Target, an orphan protein from a Saprospiraceae bacterium (possibly one domain of it): MNFIKLCLVSLLTGWWMVPTNLVKHDLHLSKTELAVNAEDQAIQMSLHIYTDDLERAIEQMNGATDLKISTEHEKEEAVQWIYDYLSAHLQLTVDGEAKPFDWVGKEPTSDFQAIWVYLEIPGIAAVKDLQVKYDVLMELYDDQRNILMVLDSAGKRTYHLFEPKQKSIDISF

Starting design, a 72-residue minibinder: MSARIRRIREFIRAAFGGDPDDDDRDTEDDIAELRKELASGGGEALRILAVLREFVRRHDLDALRRALRRRR

Computed backbone of the complex, before any changes:
Amino acid sequence: MNFIKLCLVSLLTGWWMVPTNLVKHDLHLSKTELAVNAEDQAIQMSLHIYTDDLERAIEQMNGATDLKISTEHEKEEAVQWIYDYLSAHLQLTVDGEAKPFDWVGKEPTSDFQAIWVYLEIPGIAAVKDLQVKYDVLMELYDDQRNILMVLDSAGKRTYHLFEPKQKSIDISF
Amino acid sequence: MSARIRRIREFIRAAFGGDPDDDDRDTEDDIAELRKELASGGGEALRILAVLREFVRRHDLDALRRALRRRR
Repeated sequence: MNFIKLCLVSLLTGWWMVPTNLVKHDLHLSKTELAVNAEDQAIQMSLHIYTDDLERAIEQMNGATDLKISTEHEKEEAVQWIYDYLSAHLQLTVDGEAKPFDWVGKEPTSDFQAIWVYLEIPGIAAVKDLQVKYDVLMELYDDQRNILMVLDSAGKRTYHLFEPKQKSIDISF
Repeated sequence: MSARIRRIREFIRAAFGGDPDDDDRDTEDDIAELRKELASGGGEALRILAVLREFVRRHDLDALRRALRRRR
């Protein structure tokens, strides 16, 4: 049987009906937790992102390779490039004003497959309206999903799904 | 780790009910809260639940990815 016939049979047998496997069922995912800290008068955030996905995104952004994030050989520029990438793909408008976030730090997950990034917007004690653009990794993956979890100052927790069809969401507090 | 990082990490973890040493912190609590929204008929909650359940599954697969990378 030649290669062309094998390819045609694979396409015609409806690979869409094949049960899930590691490659076909891996969901590309990021998660951001956002809370208004009245004591610090700031919006404070933590973002979870897989390191291999983030390194690929930075390579596409600026051509950089071998970042070695979360290793003793991490490139000096890695923090700045992560910040630049996140600034382009996670954008917050607070009560009608675009607000850049400050870098606070990062740490690896215990299995070193991902990082948590900590970010802060100072000078904010209360929020009435928050517009969020959150399209992290969507330039790489058609199946990317980003989840924003928000805790307001009254203790209300809300959840917001971002996907290629809806990269921006308005949130009323 | 600086004091500022520690304070922010602790605040976020407390806000979303997590153990600061647990990478899977409170995803199960998020799932429980979203199930309550499903009782009120929220189609968005179902979509988010599906994503959170895959997030937990992907986290369980991280050990495999780590083993593959150690060949580097």

The site is a face of β-strands bordered by loops. The binder's first helix lies across target Q44, V104 and Y118, and its third reaches target L27, L29, I147 and L161. All structures and binding effects here are computed, not measured. Each variant is compared with the parent sequence, the best design so far.

Binder R9 forms a salt bridge with target E107 and rests on Y118, while binder R66 touches target D111. Would the binder be predicted to bind better or worse after R9→D + R66→L? Worse, and the model cannot place it reliably. An aspartate facing E107 may turn attraction into repulsion, though either substitution could be responsible.

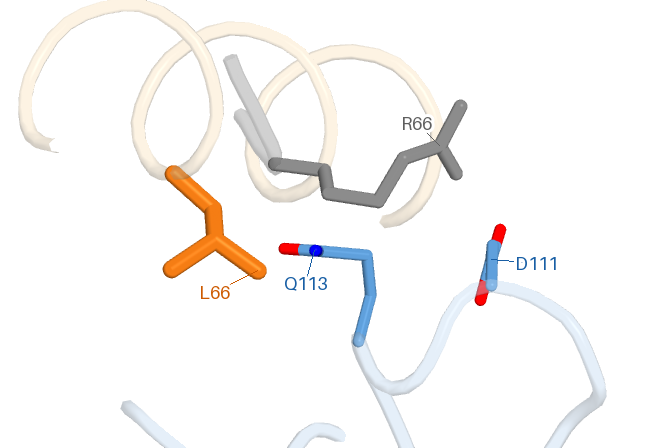
R66→L overlaid on the parent pose near target D111 and Q113, with the old side chain gray, the new one orange and target residues blue. These views use one predicted model apiece and draw its polar contacts as dashes; the text counts only contacts that most of the models share.

Is predicted binding diminished in the R9→I + R13→F variant, which replaces the binder's partner for target E107 and an arginine that grazes target E33, W116 and Y118? Yes, greatly, and no dependable pose emerges. Two hydrophobic residues now stand where the target offers acidic groups, a plausible mismatch.

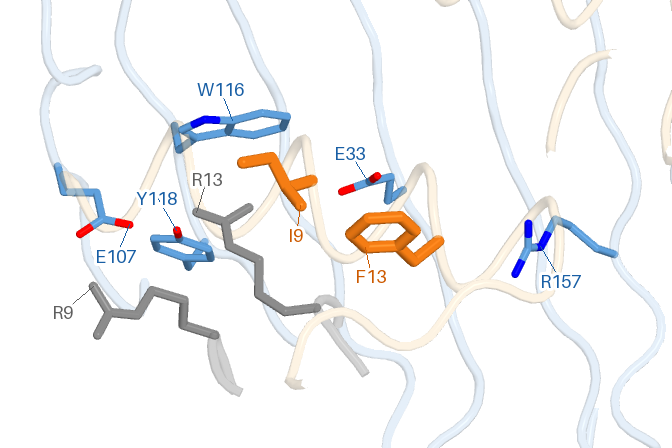
R9→I + R13→F overlaid on the parent pose near target E33, E107, W116 and Y118.

Binder R7 pairs with target D40, and binder E54 leans on target L27. Does R7→N + E54→Y undermine what the parent sequence is predicted to do well? Yes, severely, leaving the placement uncertain. Asparagine cannot keep the salt bridge and tyrosine may crowd L27, but the two effects cannot be separated.

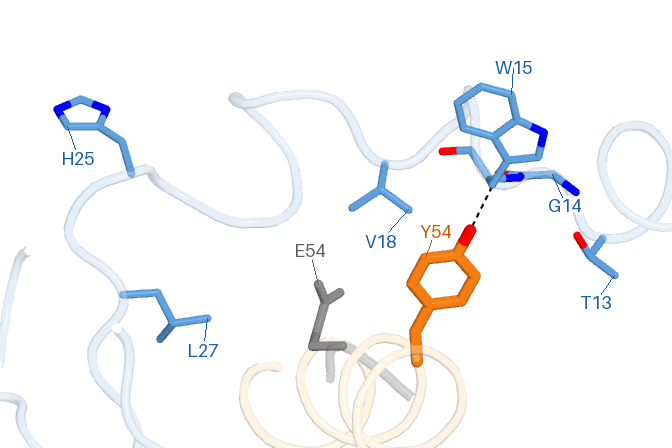
E54→Y with target W15, H25 and L27.

Binder F16 nestles among target E33, L34, M149, V150, L151 and R157. Binder R47 touches target L161 and pairs with E163. How does F16→P + R47→E fare in the prediction? Far worse, with no trustworthy pose. Proline may distort the end of the first helix, and the new glutamate could repel E163.

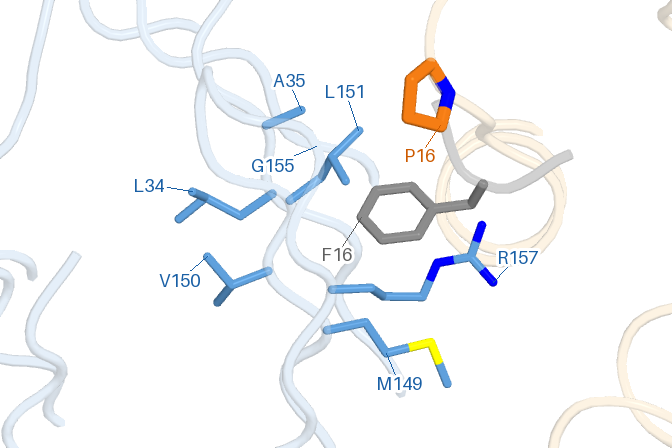
F16→P overlaid on the parent pose near target M149, L151 and R157.

Binder D23, in a loop, only brushes target W116. Would modelled binding be better or worse after D23→E? Neither; it should be similar. The longer side chain reaches target T109 and hydrogen-bonds to W116, but binder R25 loses its salt bridge to target E33. Gains and losses may cancel, and the parent sequence stays.

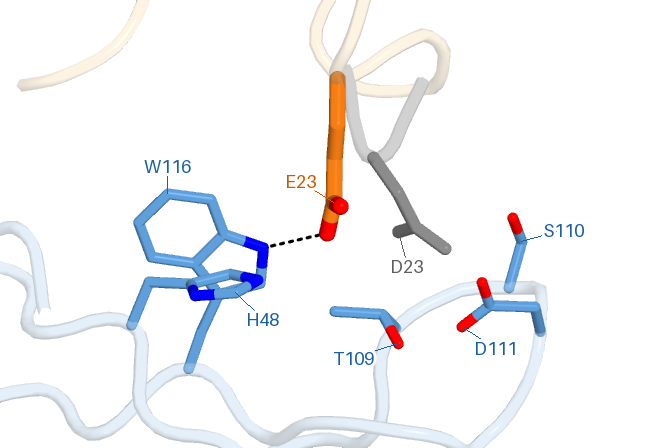
D23→E with target T109 and W116.

The binder's own E33, in the second helix, lies at the edge of contact with target R157 and Y159. Is computed binding diminished by E33→D? No, it is about the same. Aspartate gains a salt bridge to R157 and a hydrogen bond to Y159, perhaps too exposed to water to add much. It is not kept.

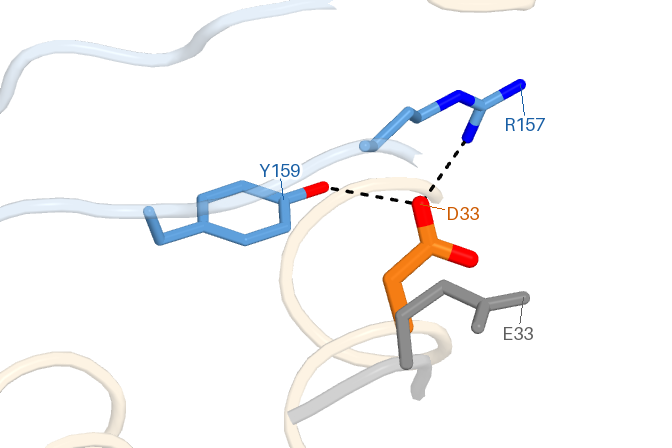
Binder E33→D with target R157 and Y159.

Binder I8 sits against target Q44, V104 and Y118, and binder I48 against target I147, Y159, H160 and L161. Does I8→N + I48→L undermine the predicted fit? Yes, it does. N8 loses V104, and L48 loses I147 and H160. Both patches probably suit isoleucine's branched, nonpolar shape, though neither substitution is tested alone.

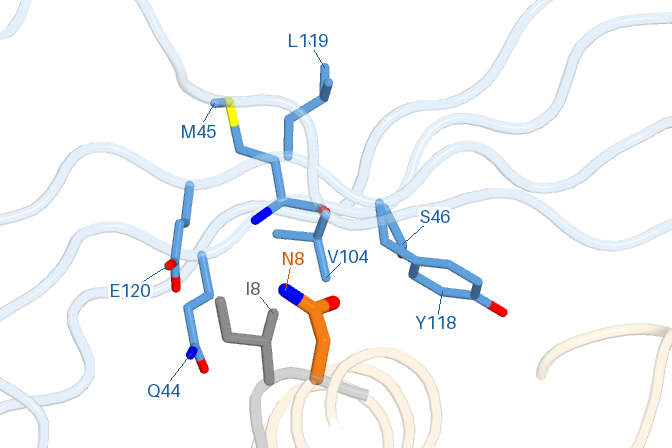
I8→N with target Q44, V104 and Y118.

Binder F11 covers target A35, V36, N37 and Q44, near F16 on the patch around target M149. How is F11→Y + F16→V predicted to fare? About equally, so the parent sequence remains. The pose shifts, with Y11 keeping A35 and N37 and V16 touching only target R157. The contacts do not explain why so much lost packing costs so little.

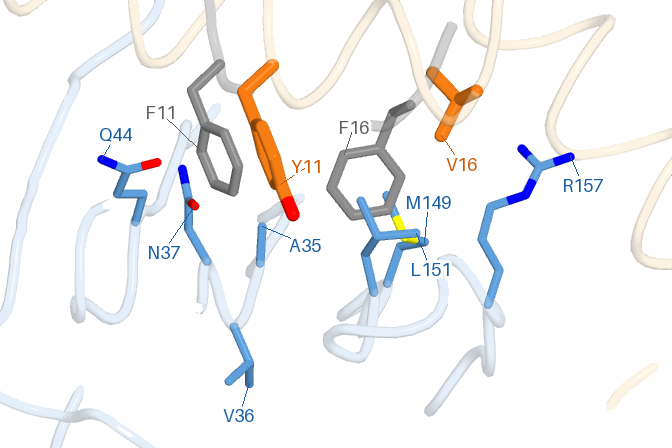
F11→Y + F16→V with target A35, N37, M149 and R157.

Binder R25 pairs with target E33 and lies on W116, and binder R66 touches target D111. Would binding be expected to improve or worsen after R25→Q + R66→G? Neither, and the pair is set aside. Both new residues lack lasting contact, while binder H59 gains a hydrogen bond to target Y50. These arginines seem dispensable in this pose, which casts suspicion on R9→D in the earlier pairing with R66→L.

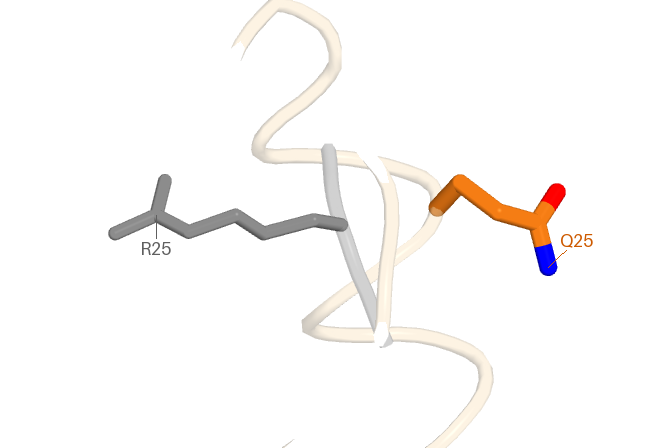
R25→Q with the old binder overlaid on the new pose and no target residue close enough to draw.

Is predicted binding diminished by R9→K, at the binder position that meets target E107 and Y118? No, it holds level, and R9 stays. Lysine preserves both the salt bridge and the packing. Together with the aspartate and isoleucine variants, this suggests that positive charge is what matters here.

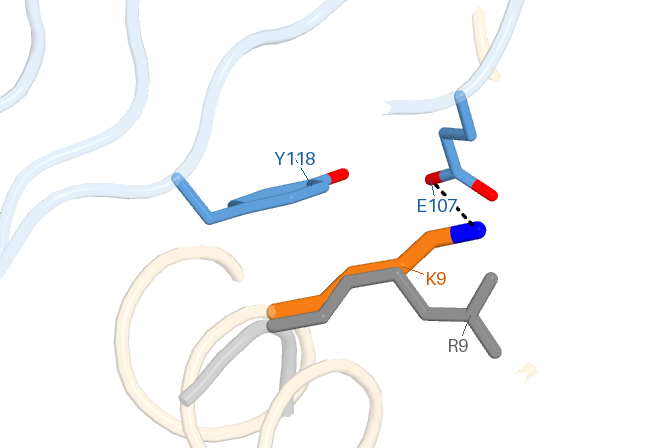
R9→K with target E107 and Y118.

Does F11→L, replacing the binder ring over target A35, V36, N37 and Q44, undermine modelled binding? Yes, badly, and the complex can no longer be modelled with confidence. Leucine is hydrophobic too, so a flat aromatic face, which tyrosine retained, is probably what this stretch of strand needs.

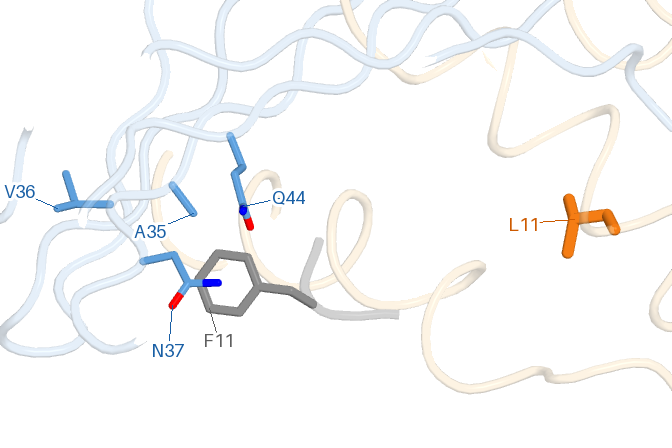
F11→L overlaid on the parent pose near target A35, V36, N37 and Q44.

Binder E54 rests on target L27. How does E54→D fare in the prediction? Better, and it becomes the parent sequence. The shorter aspartate hardly meets L27, while binder F16 gains target A35 and binder D23 hydrogen-bonds to target H48. Less bulk at 54 may let the binder settle, a reading that also fits the poor result with tyrosine.

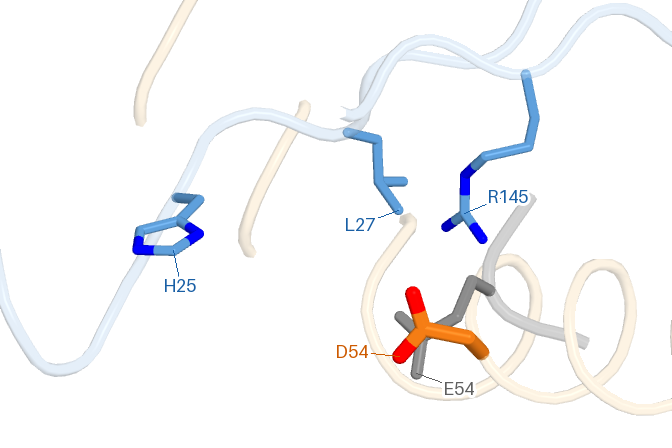
E54→D with target H25, L27 and R145.

In this parent sequence, binder F16 spans target E33 to A35, M149 to L151, and R157. Binder D62 hydrogen-bonds to the backbone of target L27 but sits near the like-charged target D26. Would predicted binding be better or worse after F16→M + D62→Q? Worse. M16 loses L34, A35 and L151, Q62 keeps the hydrogen bond, and binder D30 loses its bonds to target R157 and Y159. Thinner packing may contribute, but valine at 16 was tolerated alongside F11→Y, so the cause remains open.

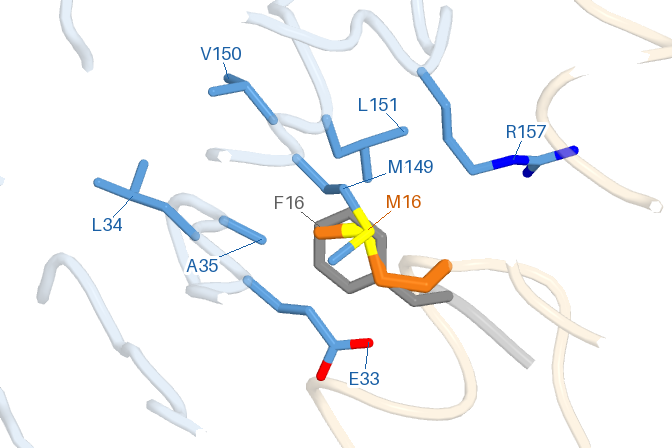
F16→M with target L34, A35, M149 and L151.

Binder D19, in the loop, has no regular partner, and binder F55 lies on target L27 and L29. Is computed binding diminished by D19→L + F55→L? No, it is enhanced, and both substitutions are carried forward. L55 keeps both leucines and adds target R145, while L19 still has no steady contact. The pose shifts, bringing binder A15 onto target L151 and letting binder D24 form a backbone hydrogen bond with target S110. A smaller residue at 55 may allow this reseating, or the altered loop may drive it.

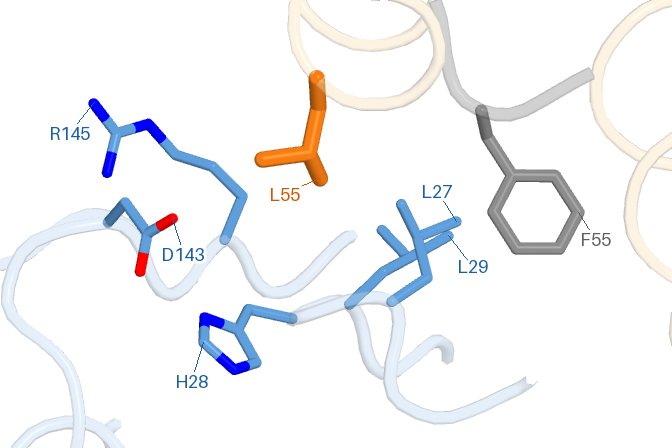
F55→L near target L27, L29 and R145, with the old binder overlaid on the new pose.

Binder F11 now lies on target A35 and N37. Does F11→Q undermine the predicted binding of the parent sequence? Yes, sharply, and no reliable pose is found. Polar glutamine does poorly, as nonpolar leucine did, which again points to the ring.

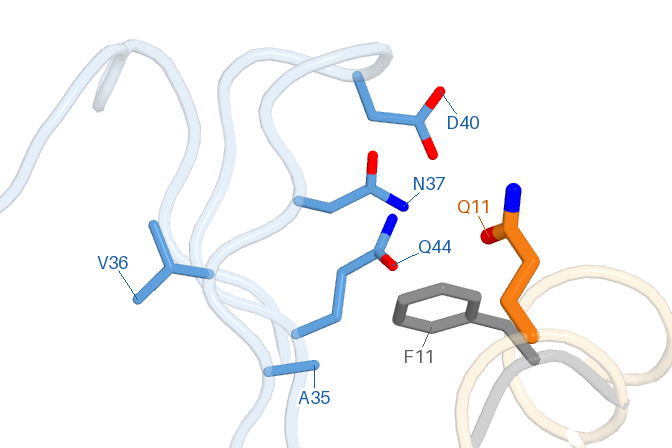
F11→Q with target A35, V36 and N37.

Binder D23 now sits near the like-charged target E107. Binder H59 touches target L27 and hydrogen-bonds to the backbone of target H25. How is D23→E + H59→R predicted to fare? Better, and both are kept. E23 just skims target S110, R59 lies against target D26 and L27, and binder R58 and R66 gain salt bridges to target D143 and D26. Extra positive charge probably suits this acidic edge. However, D23→E was neutral only in an earlier pose, so it may share the credit here.

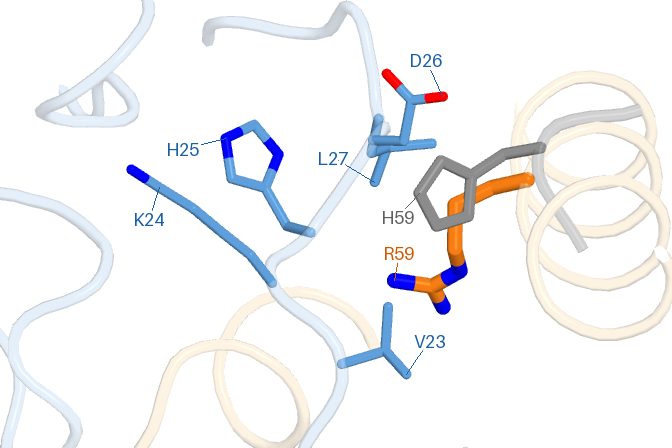
H59→R with target H25, D26 and L27.

The best design combines D19→L + D23→E + E54→D + F55→L + H59→R. It is predicted to bind far better than the starting design, with a confidently modelled interface.

Final design: MSARIRRIREFIRAAFGGLPDDEDRDTEDDIAELRKELASGGGEALRILAVLRDLVRRRDLDALRRALRRRR

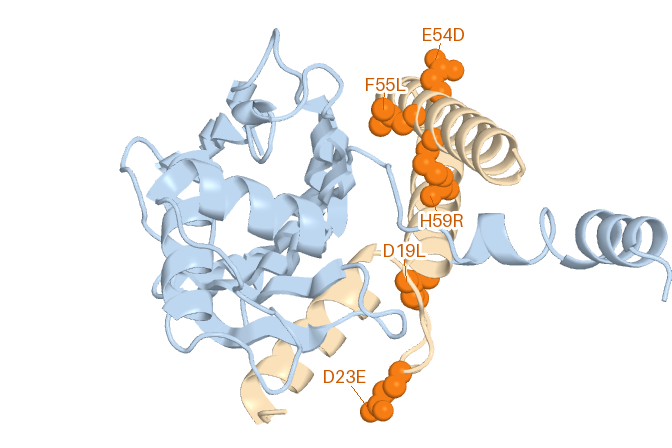
The final complex, with the target pale blue, the binder pale orange and side chains that differ from the start as orange spheres.

The predictions favor, most clearly, an aromatic ring at binder position 11, over target A35 to N37. They also point to a positive side chain at binder 9, facing target E107. Binder I8 near target V104, F16 near target M149 and I48 near target I147 provide nonpolar packing, and binder R7 pairs with target D40. All four are worth keeping, though they were only changed in pairs. Along the third helix, the predictions favor a short aspartate at 54, leucine at 55 beside target R145, and arginines at 58, 59 and 66 toward target D143 and D26.

Avoid leucine or glutamine at binder 11. On the weaker evidence of paired substitutions, also avoid acidic or hydrophobic residues at 9, asparagine at 7 or 8, proline at 16, a bulky ring at 54, and glutamate at 47 facing target E163. Extra polar contacts, like those gained at binder 23 and 33, need not improve predicted binding on their own.